Antibody Fv design against a secreted protein from Halobacteria

Target sequence: MKRRNVLRVIGSTVAASLAGCTDASNSNAQSGSGVNIKTTKSVLEKYQSSQKALDDGYQNLDVCIDKLGKPFVNPEFTELSYDQPQVLFYQKTTSGELELAGAEWFVPAESTDEPPELFGEEDRMTLKGPMEGHYPDQPRHYGLHGWLFSENPNGQFAKFNPNITC

Starting Fv, numbered sequentially along each chain: VH: QVQLVQSGAEVKKPGASVKVSCKASGYTSSMYVIHWVRQAPGQGLEWMGEIINFFDATNYNEKFNTRVTMTRDTSTSTVYMELSSLRSEDTAVYYCVLRDLLSQDTLIDYWGQGTTVTVSS VL: DIQLTQSPSFLSASVGDRVTITCSASTSIESVEWYQQKPGKAPKLLIYTTSKLQSGVPSRFSGSGSGTEFTLTISSLQPEDFATYYCHQRDGKTYTFGQGTKLEIK

Computed backbone of the complex, before any changes:
Amino acid sequence: MKRRNVLRVIGSTVAASLAGCTDASNSNAQSGSGVNIKTTKSVLEKYQSSQKALDDGYQNLDVCIDKLGKPFVNPEFTELSYDQPQVLFYQKTTSGELELAGAEWFVPAESTDEPPELFGEEDRMTLKGPMEGHYPDQPRHYGLHGWLFSENPNGQFAKFNPNITC
Amino acid sequence: QVQLVQSGAEVKKPGASVKVSCKASGYTSSMYVIHWVRQAPGQGLEWMGEIINFFDATNYNEKFNTRVTMTRDTSTSTVYMELSSLRSEDTAVYYCVLRDLLSQDTLIDYWGQGTTVTVSS
Amino acid sequence: DIQLTQSPSFLSASVGDRVTITCSASTSIESVEWYQQKPGKAPKLLIYTTSKLQSGVPSRFSGSGSGTEFTLTISSLQPEDFATYYCHQRDGKTYTFGQGTKLEIK
């Protein structure tokens, strides 16, 4: 029997003591359902270095897609986790360096009975789908784009960011 | 093994459109790109664009100024390239090319047999 | 677009000769690929990432370069090497080929 993998965020909207109540200490849970966007950005900041992404098993796909950028994919990340997006999107600068712009999370639809969620109660985002596979034998899946490191006039979680150019 | 089989030769008049198919078989990778390269008689190679299956995205050579459209049918592993408002200078052999994006240690680069498109008045 | 200019456009050589073909890019790029094409056939990839030989390509083929200048070298020309050679870049938004170098038997 397949286990349901529903990432519902039980918010860390902790009844706060003063001064420290909004910091990551109360939202520092390691589960993907409890981790807000601010903490997620902090954890993924290491990938401003594309070499760190390569060291962690991401592979440069050697393409650039207008409004998405240069994707690096980690095929070993088969489950939904806030700190393990399956795709990192980079913007190539005029100097030829790569700057992290966003990420994509996805999970097979067969692994869940309901659309999965990320980022905790306050930041909750439901993954989009289920959508058809894009290649033979790819299962239906849920996905979410997050432009956590760039401005997106279409919204932080829109599929495309028109500010990203090749 | 991997095969890319393209549709047969086409003869067209200026102003018409042509749609060339490219069917991939023997290939089941999680990610790949189909791109199109053409070659006019006695001339070099010209990249036309690509369709990136995983991201459901396309990149086109702007030289064609929206005359080119690439589409896919994943259920049949077929990609289509349509070129509209044909001109005599569009006479060429059109190749589809499969590249496997995840094979960084071994580059996959397979070419179809080519489709001759002749545009004459 | 990134233009690639090959030199020479035509080359006449004998079996056993050492041949060098140059590819100059209009701006700095990370790498080039080299293709071989025989008449009536699709191009065949020889070298990718500037210097990596594709599977099944003889070791007499080598590639080098960086920035704007890249070379393909054939150390000892064989009868099957008479063909047209193209450099190719995928660094820009539009991928481009050099104009080609036709290598003919002297």

All structures and binding effects described here are computed, and however plausible, they are not measurements.

The first variant combines heavy-chain Thr58Ile with light-chain Tyr95Arg and is predicted to stabilize the complex. In CDR-L3, Tyr95 only grazes target Asp62 and Val63, whereas the long, flexible arginine donates a hydrogen bond to the Asp62 backbone. Position 58, in CDR-H2, has no lasting target contact with either side chain. Arg95 looks like the contributor, but it is not tested alone and the pose also shifts. Both substitutions are kept, and this becomes the reference, the best design so far.

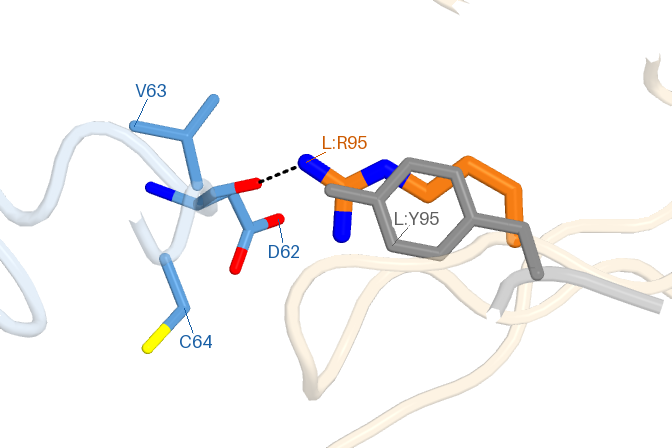
Light-chain Tyr95Arg near target Asp62, Val63 and Cys64, with the old side chain gray, the new one orange and target residues blue. In every panel, a dashed line is a polar contact in that particular model; only those that persist from model to model count as bonds in the text.

Heavy-chain Ser29Asn, in CDR-H1, is predicted to be harmless. Neither small polar residue holds a contact with the target, so the exchange appears to offer nothing to gain or lose. Ser29 stays.

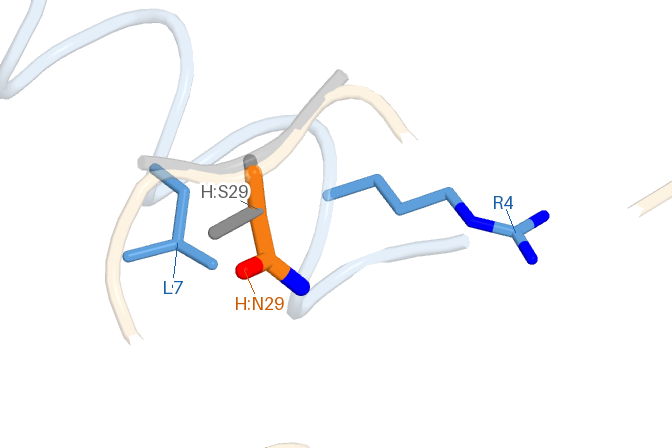
Heavy-chain Ser29Asn with target Arg4 and Leu7.

With heavy-chain Phe54Tyr, computed binding is about the same. This CDR-H2 ring packs against target Phe106. Tyrosine preserves that packing and adds a hydrogen bond to target Glu104, while heavy-chain Asp56 loses contact with target His134. A hydroxyl must give up water to bond to a partner, which may explain the lack of net benefit. The reference keeps Phe54.

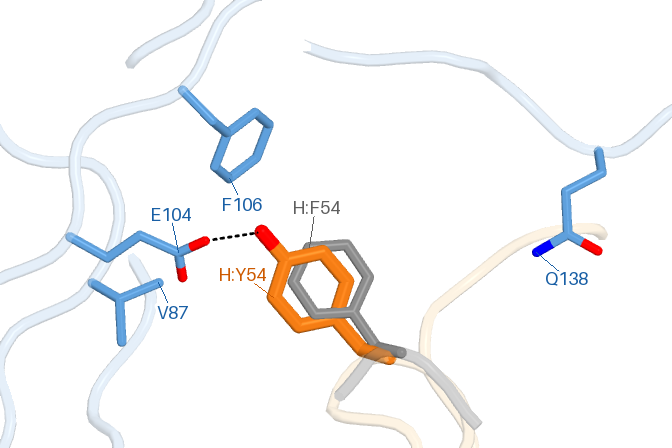
Heavy-chain Phe54Tyr among target Val87, Glu104, Phe106 and Gln138.

Pairing heavy-chain Asn53Ser and Leu102Arg also leaves predicted binding essentially unchanged. Position 53 in CDR-H2 just brushes target His134 and Tyr135 with either residue. In CDR-H3, Leu102 rests against target Gln59, which the arginine hardly reaches. Packing elsewhere is redistributed: heavy-chain Val33 meets target Val63, while light-chain Lys93 stops packing against target Cys64 and Asp66. Neither substitution is retained.

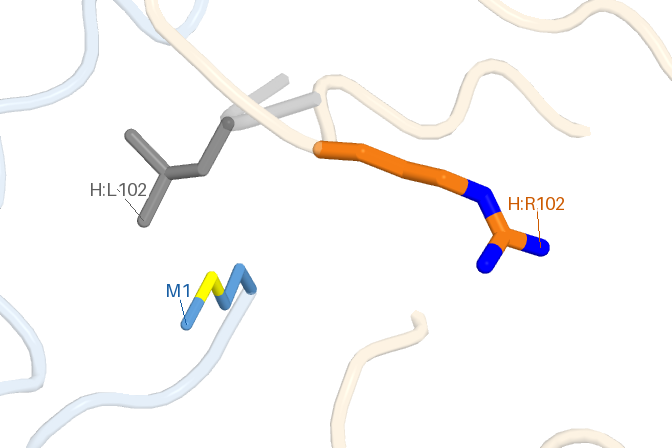
Heavy-chain Leu102Arg with target Met1, the old binder overlaid on the new pose.

Next come heavy-chain Asp105Gln and light-chain Glu30Asp and Ser31Tyr, and computed binding goes up. Both light-chain positions lie in CDR-L1 and previously had no stable target contact. Asp30 now forms a salt bridge with target Lys92. Since glutamate carries the same charge, the difference may lie in how the shorter side chain places it. Tyr31 extends far enough to pack against target Asp62, while heavy-chain position 105 in CDR-H3 remains out of contact. The new contacts plausibly explain the gain, though the individual contributions are unresolved. All three substitutions enter the reference.

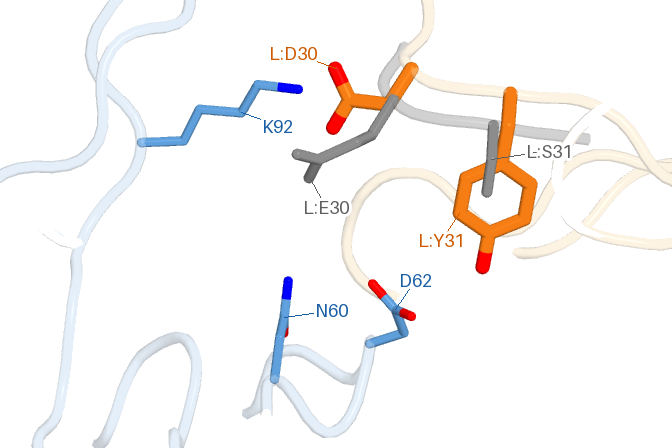
Light-chain Glu30Asp and Ser31Tyr with target Asn60, Asp62 and Lys92.

Light-chain Asp91Glu is predicted to be neutral. Either acid at this CDR-L3 position forms a salt bridge with target Lys92, suggesting that the flexible lysine accommodates the extra methylene. Asp91 is kept.

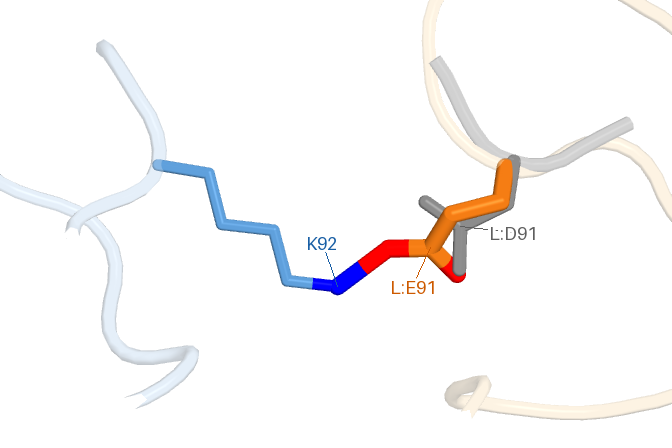
Light-chain Asp91Glu beside target Lys92.

Heavy-chain Met31Tyr, Phe55Ile and Asn59Leu together are predicted to destabilize the complex severely. In the reference, Phe55 of CDR-H2 sits in a hydrophobic patch formed by target Leu61, Ile65, Pro71, Val87 and Phe89. Isoleucine keeps only Ile65 from this set, picking up Leu68 and a backbone hydrogen bond to Lys159. Although hydrophobic, it probably cannot cover the surface that a flat ring does.

Leu59, also in CDR-H2, cannot make the side-chain hydrogen bond that asparagine donates to the target Cys64 backbone. In CDR-H1, Tyr31 retains methionine's contact with target Val73 and reaches Phe106, while heavy-chain Phe54 loses both Phe106 and Tyr135 in a shifted pose. Any of these changes could contribute, and all three substitutions are discarded.

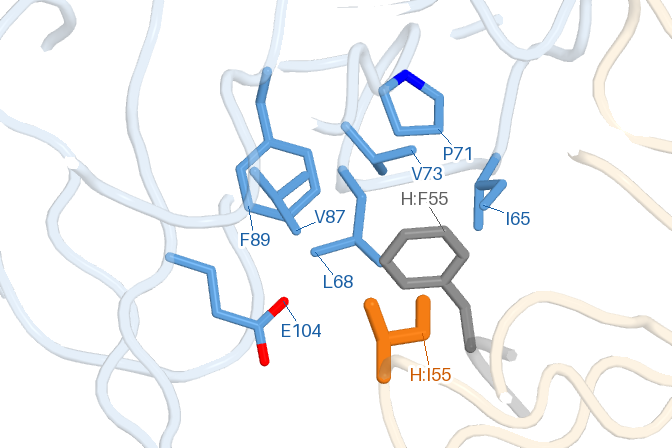
Heavy-chain Phe55Ile with target Ile65, Leu68, Pro71, Val73, Val87, Phe89 and Glu104.

The variant with heavy-chain Tyr27His and light-chain Gly92Pro shows little change in computed binding. Position 27 in CDR-H1 makes no steady contact before or after. Proline restricts the CDR-L3 backbone but, like glycine, only skims the target around Cys64. The pose moves, with heavy-chain Gln104 gaining a hydrogen bond to the target Tyr58 backbone and light-chain Lys93 losing packing against target Cys64 and Asp66. These changes may offset each other, and the reference stands.

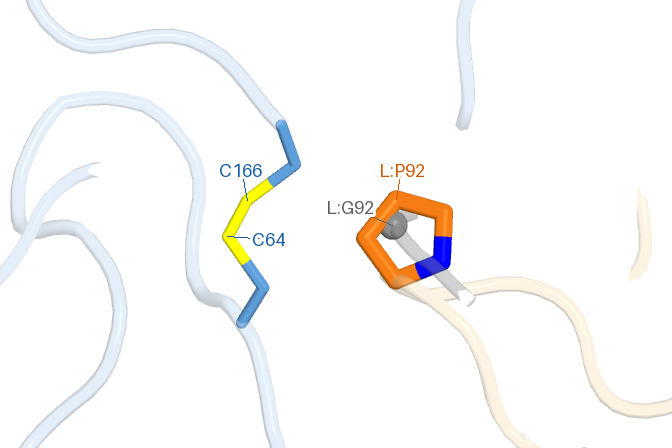
Light-chain Gly92Pro near target Cys64 and Cys166.

Heavy-chain Thr28Asp, Phe54Tyr and Gln104Arg are jointly predicted to be harmless. Position 28 in CDR-H1 stays clear of the target. Tyr54 again hydrogen bonds to target Glu104, this time giving up phenylalanine's packing against Leu7, Phe106 and Tyr135. In CDR-H3, Gln104 packs against target Arg4 and bonds to its backbone, whereas arginine finds no regular partner. Heavy-chain Ser103 gains hydrogen bonds to target Gln59, possibly compensating. None of the substitutions carries forward.

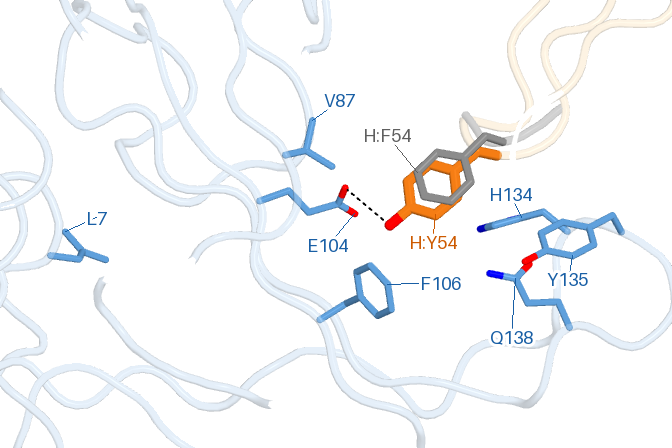
Heavy-chain Phe54Tyr with target residues including Glu104, Phe106 and Tyr135.

Predicted binding is weaker when heavy-chain Phe54Gly is combined with light-chain Tyr31Phe. Glycine gives up the packing against target Leu7, Phe106 and Tyr135, leaving a glancing contact with His134, and the pose shifts. Light-chain Phe31 still packs against target Asp62 as tyrosine does. Position 54 is therefore the likelier cause: unlike tyrosine, glycine offers no replacement interaction, and it may loosen the loop. Both substitutions are dropped.

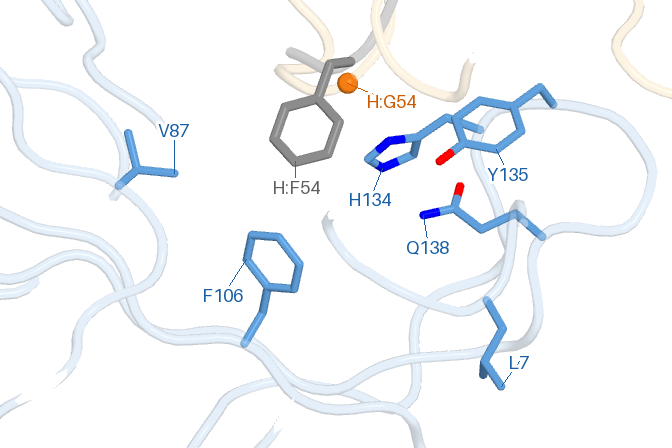
Heavy-chain Phe54Gly with target residues including Phe106, His134 and Tyr135.

Heavy-chain Leu101His is expected to help. At this CDR-H3 position, leucine packs against target Leu61. Histidine instead packs against and hydrogen bonds to Asp62, while its backbone bonds to Gln59. Heavy-chain Gln104 also gains a hydrogen bond to target Asp55, and heavy-chain Met31 and Phe55 add packing against target Gln59 and Val73, respectively. A ring that can both pack and donate a hydrogen bond seems to suit this acidic, polar loop better than an aliphatic side chain. The gain can be assigned to this lone substitution, which joins the reference.

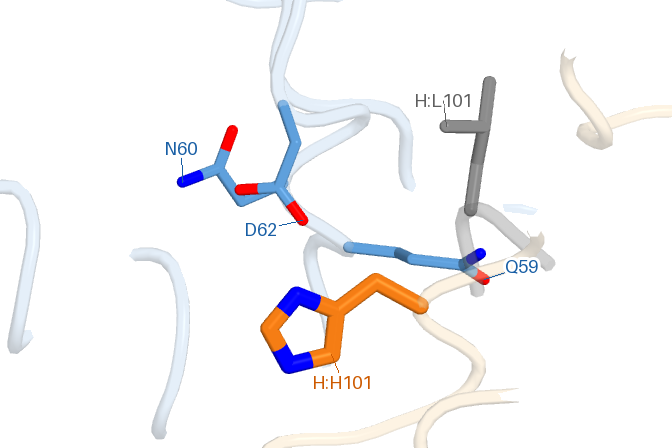
Heavy-chain Leu101His with target Gln59, Asn60 and Asp62, the old binder overlaid on the new pose.

Computed binding holds roughly level with heavy-chain Phe54Arg and light-chain Arg95Leu. Arg54 trades packing against target Val73, Phe106 and Tyr135 for a salt bridge with Glu104 and a hydrogen bond to Gln86. Leu95 loses the bond to the target Asp62 backbone, and the salt bridge from heavy-chain Arg99 to Asp62 also disappears. Either the new polar contacts offset these losses, or Arg95 matters less than the first variant suggests. The reference is unchanged.

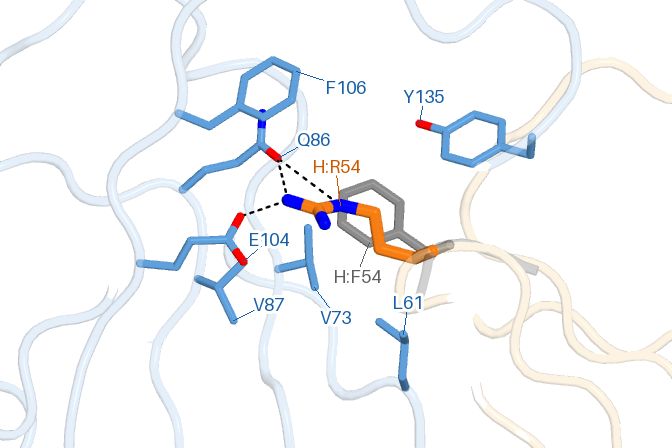
Heavy-chain Phe54Arg with target residues including Gln86, Glu104, Phe106 and Tyr135.

With heavy-chain Met31Trp, Ile52Leu and Gln104Arg, computed binding goes down sharply. Met31 lies against target Gln59, Val73 and Pro75. The bulkier tryptophan keeps Val73 but reaches Leu61, Val87 and Phe106, surface already used by heavy-chain Phe54 and Phe55. The pose shifts, both phenylalanines lose Val73, and Phe54 also loses Tyr135, which suggests crowding.

Leu52 in CDR-H2 preserves isoleucine's packing against target Val63 and Ile65. Arg104 replaces glutamine's hydrogen bonds to target Gln51 and Asp55 with a bond to the Leu54 backbone. Arg104 appeared earlier without a net penalty, but glutamine had different partners then, so the loss cannot be assigned to tryptophan alone. The variant is set aside.

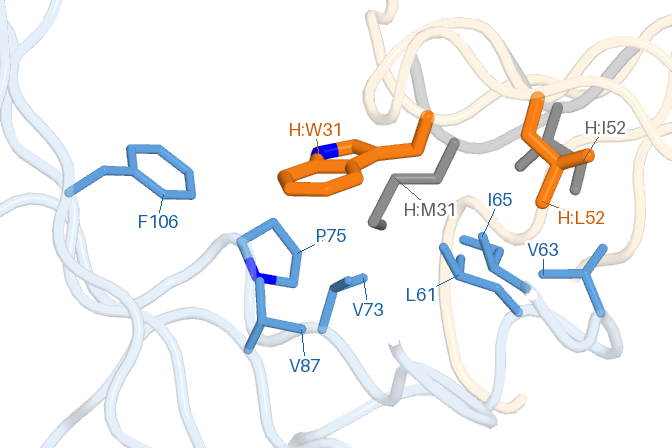
Heavy-chain Met31Trp and Ile52Leu with target residues including Val63, Ile65, Val73 and Phe106.

The combination of heavy-chain Asp56Arg, Asn59Asp and His101Asn is expected to hurt. Arg56 in CDR-H2 keeps the packing against target His134 and adds hydrogen bonds to the Gly133 and His134 backbone. Asp59, lacking asparagine's donor group, loses the bond to the target Cys64 backbone. Asn101 keeps its backbone bond to target Gln59 and bonds to the Asn60 backbone, but gives up histidine's contacts with Asp62. The pose shifts, and the losses at 59 and 101 presumably outweigh the additions. None is adopted.

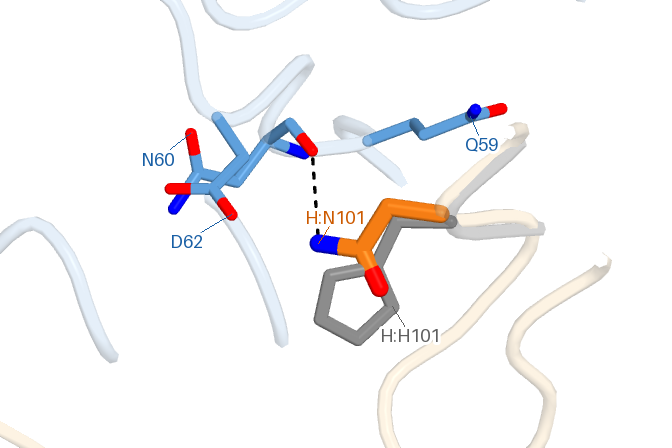
Heavy-chain His101Asn with target Gln59, Asn60 and Asp62.

Heavy-chain Met31Leu with Leu102Arg makes no clear difference to predicted binding. Leucine reproduces methionine's packing against target Gln59, Val73 and Pro75, consistent with room for a medium-sized hydrophobic residue. Position 102 goes from a marginal contact with target Gln59 to a backbone hydrogen bond, which does not use arginine's charge. Met31 and Leu102 remain.

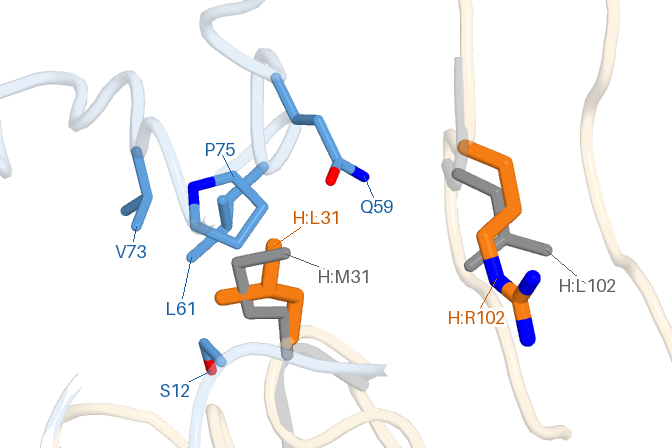
Heavy-chain Met31Leu and Leu102Arg with target residues including Gln59, Val73 and Pro75.

Light-chain Gly92Arg is predicted to be about neutral. Glycine lightly touches target Val63 and Cys64, while arginine puts a positive charge near target Lys92, and light-chain Asp91 stops packing against that lysine. The contacts look unfavorable and do not explain the absence of a penalty. Gly92 is retained.

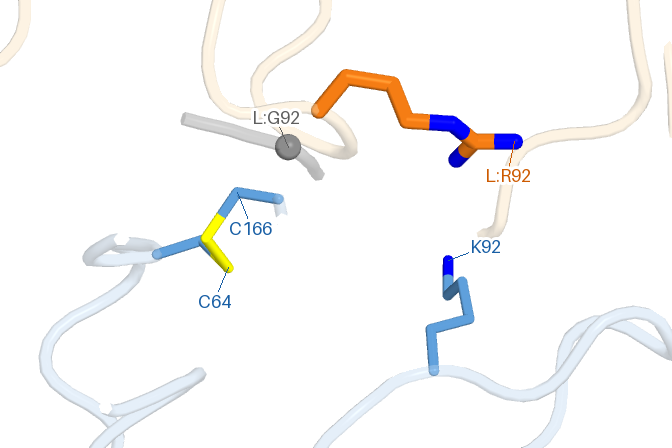
Light-chain Gly92Arg with target Cys64, Lys92 and Cys166.

The best design overall carries heavy-chain Thr58Ile, Leu101His and Asp105Gln, and light-chain Glu30Asp, Ser31Tyr and Tyr95Arg. Its predicted binding is far stronger than that of the starting Fv, and its interface is modelled with confidence.

Final sequence: VH: QVQLVQSGAEVKKPGASVKVSCKASGYTSSMYVIHWVRQAPGQGLEWMGEIINFFDAINYNEKFNTRVTMTRDTSTSTVYMELSSLRSEDTAVYYCVLRDHLSQQTLIDYWGQGTTVTVSS VL: DIQLTQSPSFLSASVGDRVTITCSASTSIDYVEWYQQKPGKAPKLLIYTTSKLQSGVPSRFSGSGSGTEFTLTISSLQPEDFATYYCHQRDGKTRTFGQGTKLEIK

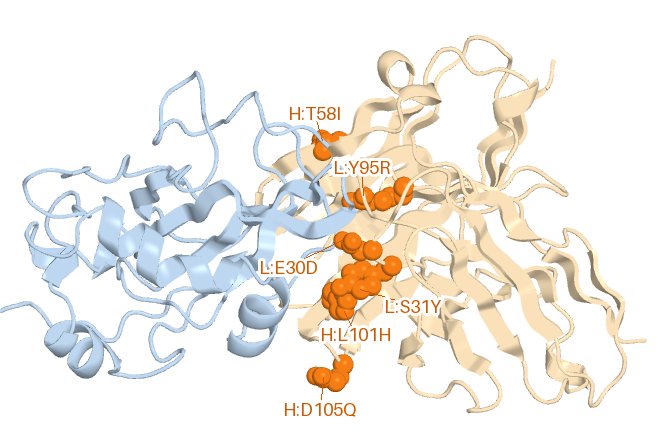
The final complex, with the target pale blue, the binder pale orange and side chains that differ from the start as orange spheres.

For this target, the predictions favor a hydrophobic core surrounded by well-placed polar contacts. The core has an aromatic ring at heavy-chain 55 against target Leu61, Ile65, Pro71, Val73, Val87 and Phe89, with heavy-chain Ile52 covering target Val63 and Ile65. Heavy-chain 31 suits methionine or leucine. Heavy-chain 54 appears to need a side chain large enough to engage the target, whether phenylalanine against Phe106 and Tyr135, or tyrosine or arginine reaching Glu104.

Around the core, the clearest preference is histidine at heavy-chain 101, facing target Asp62. The favored design also has hydrogen-bond donors at heavy-chain Asn59, for the target Cys64 backbone, and Gln104, for target Gln51 and Asp55. Acids at light-chain 30 and 91 pair with target Lys92, and light-chain Lys93 pairs with target Asp66. Light-chain Arg95 bonds to the target Asp62 backbone but may be replaceable.

On the heavy chain, the predictions argue against large aromatics at 31, glycine at 54, losing the ring at 55 and losing the donor at 59, although each was tested only alongside other substitutions. Changes at the periphery, such as heavy-chain 27 to 29 and light-chain 92, bring no predicted benefit in the variants tried.